User: Which surface of the target, an ABM domain-containing protein from Actinomycetes, does this 77-residue minibinder cover?

Target: MTSAGSNEGGTVLELVVFRAKEGVTRERLLGTVDAVSEWARAQPGFVSRDLTYDAAGDRWVEMIWWTSTADAEASVKAAETSDLCAPMFALIDPESMLFLHGVPQIERVVA

Starting binder: QSEEERRRRRRRRRRAARLFFLYLMIMFMYQTGSLTPEEYKEEKEEFRKIQDELEEAEEEEEEEEEDEEDEEAEEAA

Expert: It covers a largely nonpolar patch of helix, loop and strand, including the target's Val76, Ala86, Phe89, Pro94, Met97 and Phe99, alongside acidic Glu80 and Glu95. The binder's first helix makes most of the contacts. All structures and binding changes here are computed from modelled interfaces, not measured. Each variant is compared with the parent sequence, the best design so far.

User: The binder's Phe47, on its second helix, rests against target Pro94 and Glu95. Is F47L predicted to weaken the interaction?

Expert: Yes, it weakens it. Leu47 makes no lasting target contact, and binder Phe28 loses target Val76. The flat aromatic ring probably suits the proline better.

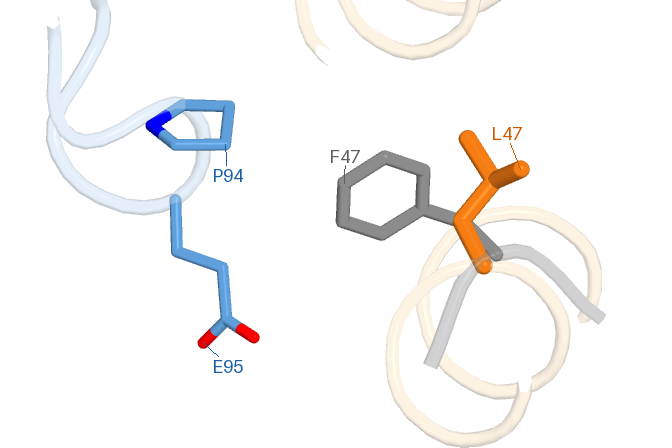
F47L beside target Pro94 and Glu95, with the old side chain gray, the new one orange and target residues blue. Throughout, dashed lines are the polar contacts of just the one model drawn; some don't hold up in repeat predictions, and the text doesn't count them.

User: Binder Arg48, next along, forms a salt bridge with target Glu95. Is the R48L variant a stronger binder in the model?

Expert: No, a weaker one. Leu48 only grazes Glu95, and binder Gln31 loses its hydrogen bond to the backbone of target Phe99. The missing positive charge is the likely cause.

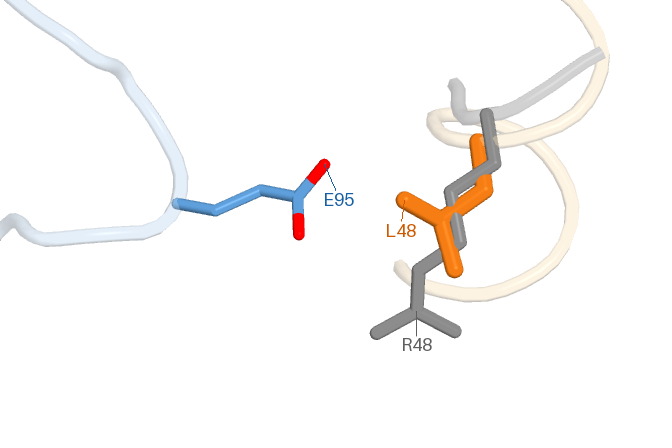
R48L with target Glu95.

User: F47G removes the binder side chain that meets target Pro94 and Glu95. Is it expected to bind less or more avidly?

Expert: Far less avidly, with no reliable placement on the target. Glycine offers nothing to pack and may also loosen the helix.

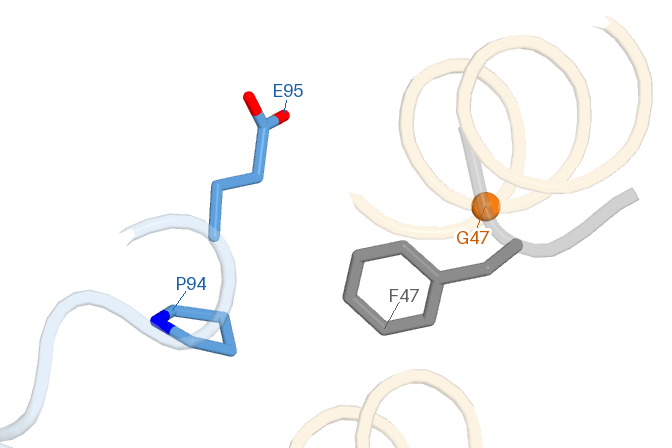
F47G with target Pro94 and Glu95.

User: Tyr23, on the binder's first helix, also lies against target Pro94 and Glu95. Does Y23H make a better or worse predicted binder?

Expert: A much worse one. His23 hydrogen-bonds to the Pro94 backbone and touches Pro94 and target Met97, but leaves Glu95. The new bond apparently cannot replace the larger ring's packing.

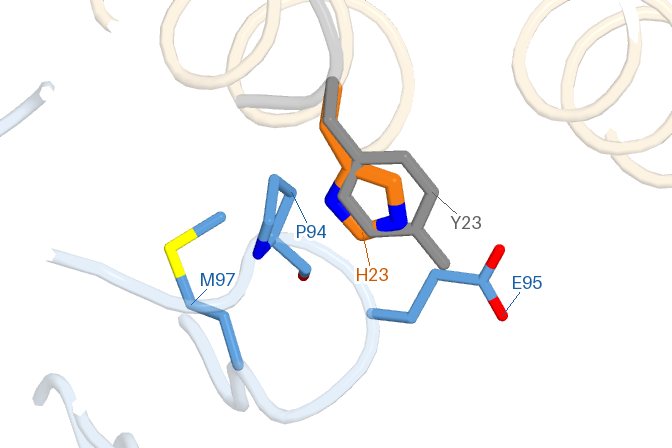
Y23H with target Pro94, Glu95 and Met97.

User: Binder Phe21 touches target Ala79 and Glu80, and Phe47 touches Pro94 and Glu95. With F21Y and F47M, does the modelled hold change?

Expert: Not really. Tyr21 keeps both contacts and hydrogen-bonds to the backbone of target Val76, while Met47 has no stable contact. A gain may offset a loss, but the effects cannot be separated. The parent sequence stays.

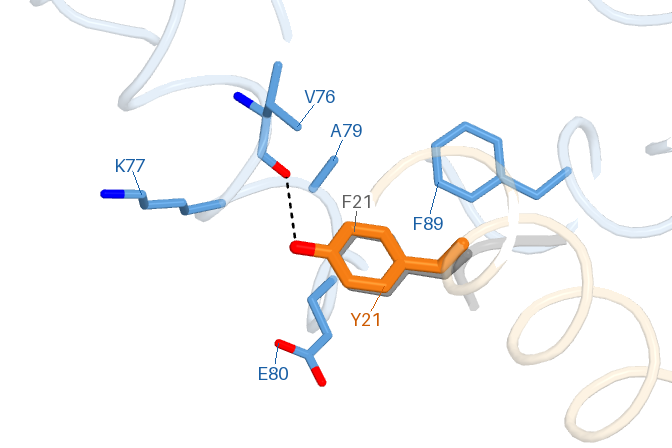
F21Y with target Val76, Ala79 and Glu80.

User: Binder Ala17 sits against target Ala86, and Arg48 pairs with target Glu95. Are A17F and R48N together predicted to weaken the interaction?

Expert: Yes, severely, and no dependable pose emerges. Phenylalanine may crowd a close approach, and asparagine cannot form the salt bridge. Either could be responsible.

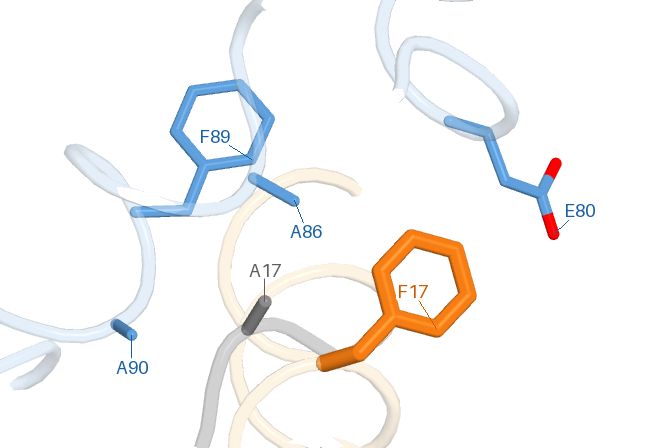
A17F laid onto the parent sequence's pose, near target Ala86, Phe89 and Ala90.

User: A17P changes only that alanine facing target Ala86. Is this variant a stronger predicted binder?

Expert: No, it is weaker. Pro17 touches target Ala86 and Ala90, so lost contact is not the explanation. Proline lacks a backbone NH and probably strains the helix.

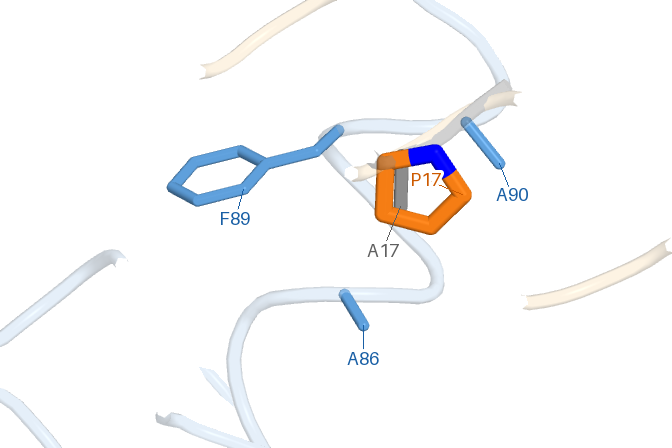
A17P with target Ala86, Phe89 and Ala90.

User: Binder Leu24 contacts target Val76, Met97 and Phe99, while Gln31 touches Phe99 and hydrogen-bonds to its backbone. Should L24I with Q31D bind less or more avidly in the model?

Expert: Much less avidly, without a trustworthy pose. Isoleucine branches nearer the backbone and may fit poorly, while aspartate is shorter than glutamine and cannot donate a hydrogen bond. Their separate effects are unknown.

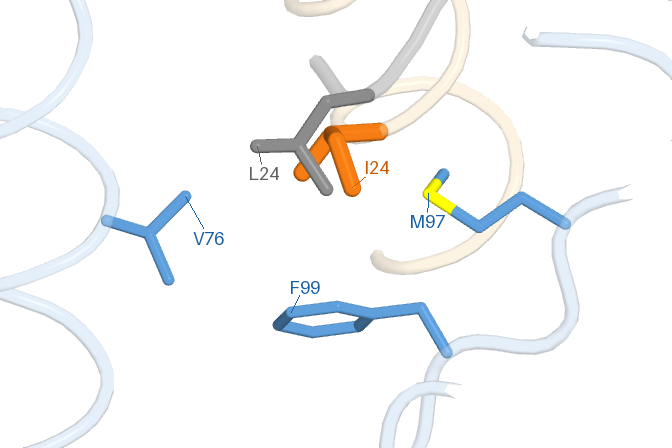
L24I with target Val76, Met97 and Phe99.

User: F21V replaces the binder's ring on target Ala79 and Glu80, and L24F its leucine on Val76, Met97 and Phe99. Is the predicted binder better or worse?

Expert: Far worse, and its position is uncertain. Valine could leave a gap, or phenylalanine could overfill its site, even though both are hydrophobic.

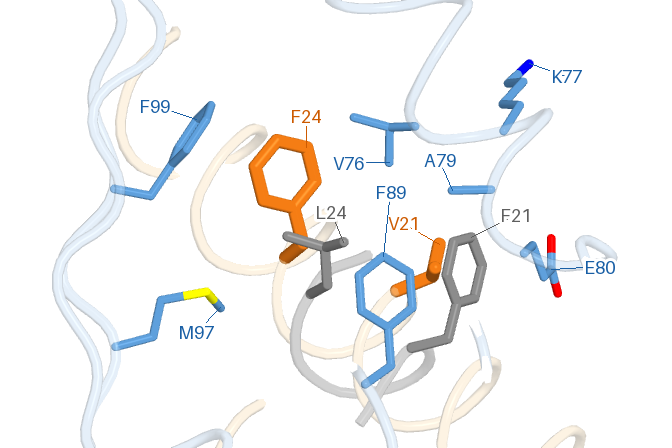
F21V and L24F with target Val76, Ala79, Glu80, Met97 and Phe99.

User: Binder Phe28 touches target Glu73, Val76, Lys77 and Phe99, and Arg48 bridges to Glu95. If we swap in F28Y and R48N, does the predicted hold differ?

Expert: Yes, it drops sharply, leaving no convincing pose. Losing the salt bridge is a plausible cause, so the added hydroxyl cannot be judged on its own.

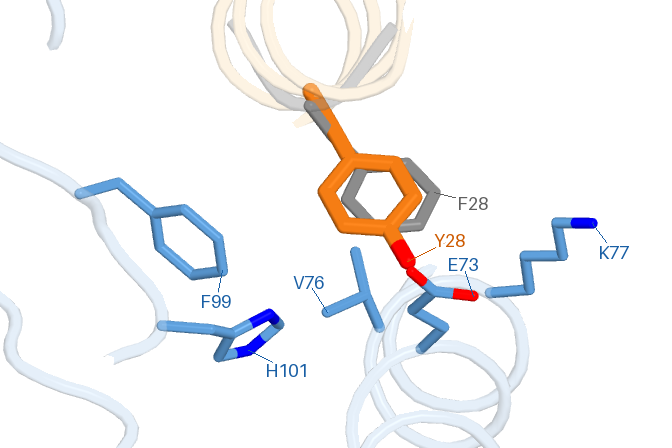
F28Y with target Glu73, Val76, Lys77 and Phe99.

User: F28M replaces only the ring that meets those four target residues. Does it weaken the modelled interaction?

Expert: No, it is essentially unaffected, and the parent sequence stays. Met28 keeps only target Phe99. Binder Arg13 and Arg48 gain packing on target Ala86 and Glu95, respectively, while binder Leu24 and Met27 lose target Val76 and Leu98. A flexible nonpolar chain seems sufficient here.

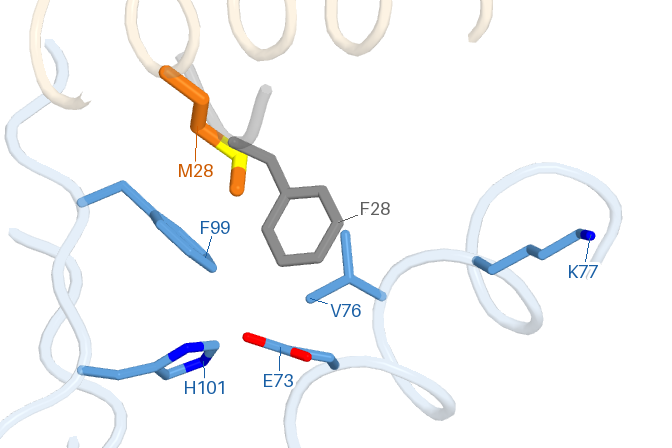
F28M with target Glu73, Val76, Lys77 and Phe99.

User: R48Y puts a ring in place of the binder's salt bridge to target Glu95. Is this variant predicted to be stronger?

Expert: No, much weaker. Tyr48 leans on Glu95, but the Phe28 contact with target Val76 and the Gln31 hydrogen bond disappear. As with leucine, neutral bulk seems a poor replacement for charge.

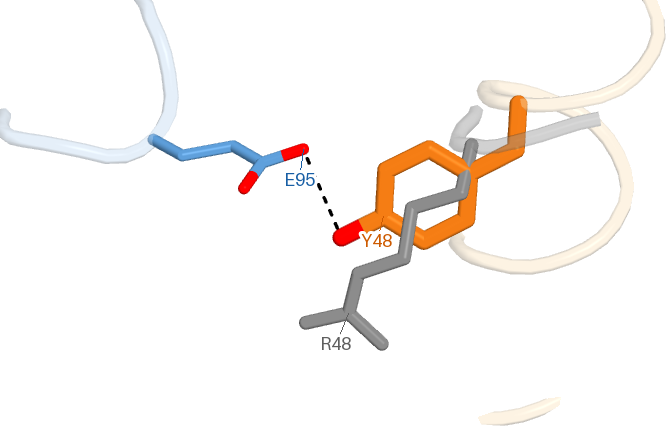
R48Y with target Glu95.

User: Binder Phe28 and Gln31 both contact target Phe99, the latter also through a hydrogen bond. Is F28N with Q31W expected to bind less or more avidly?

Expert: Far less avidly, and the model cannot place it with confidence. Asparagine gives up nonpolar surface, and tryptophan may be too bulky. Neither can be singled out.

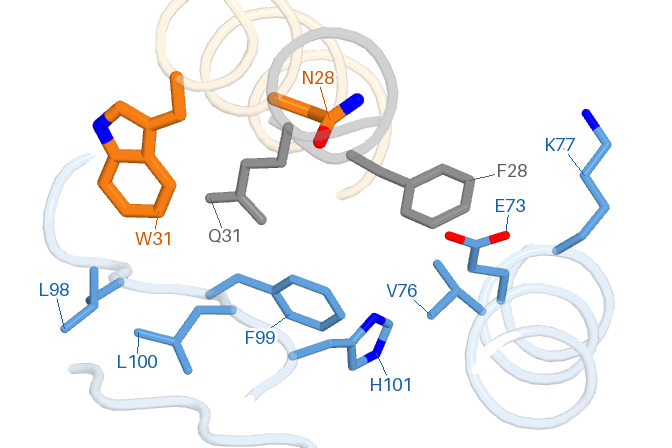
F28N and Q31W with target Val76, Leu98, Phe99 and Leu100.

User: Early in the binder's first helix, Arg10 makes no consistent contact and Arg13 just brushes target Ala90. Do R10L and R13Q make a better or worse predicted binder?

Expert: A better one, which becomes the parent sequence. Leu10 meets target Asp83, and Gln13 covers target Ala86, Pro87 and Ala90. Binder Arg14 gains a salt bridge to Asp83, while Ala17 and Phe21 reach target Phe89 and Val76, respectively. Further along, binder Leu24 loses Val76, and Met27 loses target Met97 and Leu98. Thinning the crowded arginines may help this end of the helix settle, though neither substitution alone can take the credit.

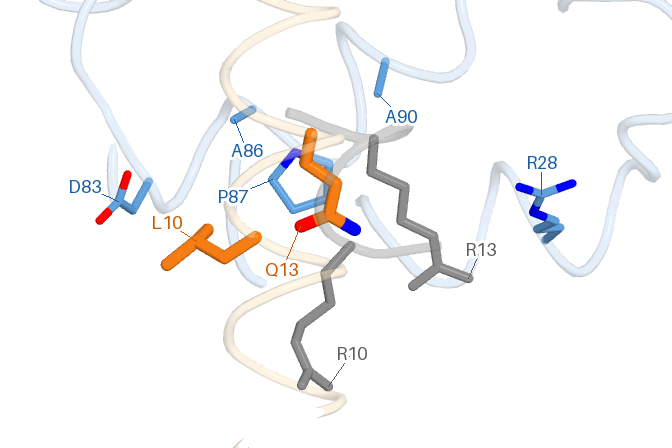
R10L and R13Q with target Asp83, Ala86, Pro87 and Ala90.

User: Binder Phe20 now contacts target Phe89, Ile92, Pro94 and Met97, and Tyr23 contacts Pro94 and Glu95. With F20Y and Y23S, does the modelled hold change?

Expert: Yes, it weakens. Tyr20 loses Pro94, while Ser23 touches Pro94 and hydrogen-bonds to its backbone but leaves Glu95. Binder Leu24 loses Met97, although Lys44 gains a salt bridge to Glu95 and Phe47 gains packing there. The cost could come from a hydroxyl in a nonpolar site or from the missing ring at 23.

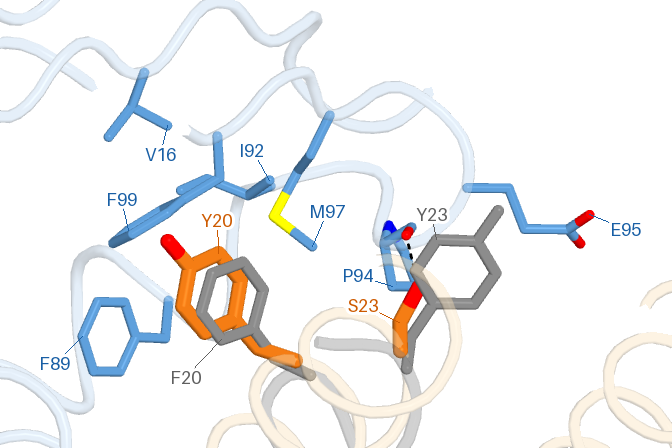
F20Y and Y23S with target Phe89, Ile92, Pro94, Glu95 and Met97.

User: F20L shrinks the binder side chain among target Phe89, Ile92, Pro94 and Met97. Is it predicted to weaken the interaction?

Expert: No, the interaction tightens, and this becomes the parent sequence. Leu20 touches the same four residues, so the contacts do not explain the gain. Leucine may simply fit more comfortably.

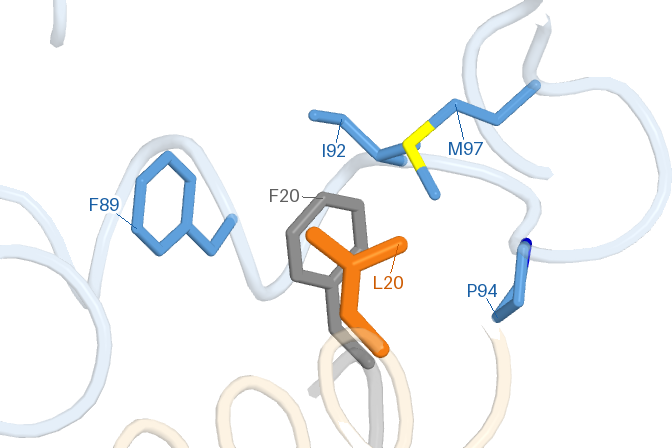
F20L with target Phe89, Ile92, Pro94 and Met97.

User: Glu55, on the binder's second helix, has no regular target contact. Is the E55D variant a stronger predicted binder?

Expert: No, it binds about as well and is not kept. Asp55 carries the same charge and also stays off the target, which probably explains the tie.

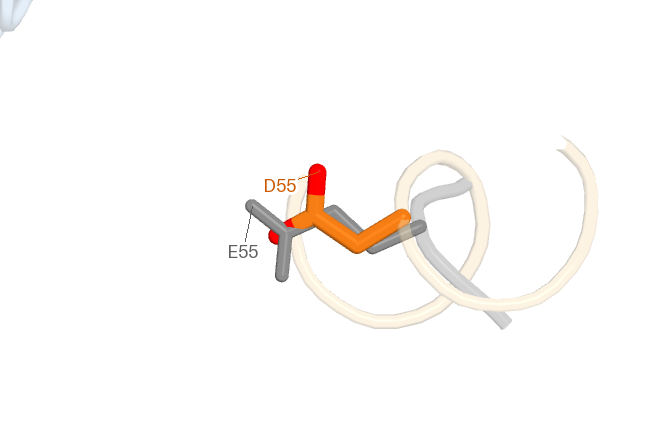
E55D, with no target residue close enough to draw.

User: Binder Gln13 lies across target Ala86, Pro87 and Ala90. Is Q13Y expected to bind less or more avidly?

Expert: About equally, so Gln13 stays. Tyr13 touches the same three residues, suggesting room for a ring but no benefit from one.

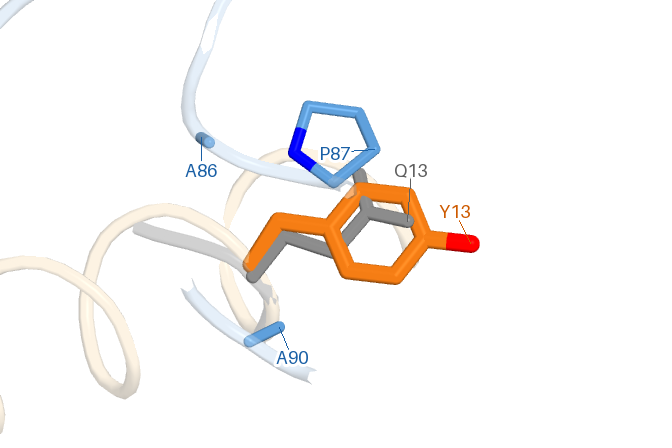
Q13Y with target Ala86, Pro87 and Ala90.

User: Which design is best overall?

Expert: The one carrying R10L, R13Q and F20L, which has a confidently modelled interface and is predicted to bind far better than the start.

Final binder: QSEEERRRRLRRQRRAARLLFLYLMIMFMYQTGSLTPEEYKEEKEEFRKIQDELEEAEEEEEEEEEDEEDEEAEEAA

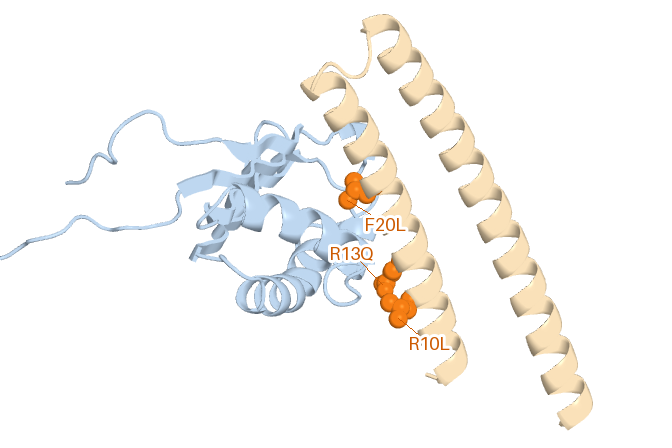
The final complex, with the target pale blue, the binder pale orange and the changed side chains as orange spheres.

User: What does this target want from a binder?

Expert: The predictions favor a nonpolar helix face supported by two salt bridges. Binder Leu20 sits among target Phe89, Ile92, Pro94 and Met97, with small Ala16 and Ala17 against target Ala90 and Ala86. Binder Phe21 covers target Val76, Ala79, Glu80 and Phe89, while Leu24 and either phenylalanine or methionine at 28 meet target Phe99.

Around target Pro94 and Glu95, they favor the binder's aromatic Tyr23 and Phe47, with positive Arg48. Near target Asp83, they favor Leu10 together with Gln13 or Tyr13, a setting in which binder Arg14 forms the other salt bridge.

They argue against proline at binder position 17, histidine at 23, leucine or glycine at 47, and neutral residues at 48. Changes at 24 and 31 fare badly only in pairs, so caution there is less firmly grounded.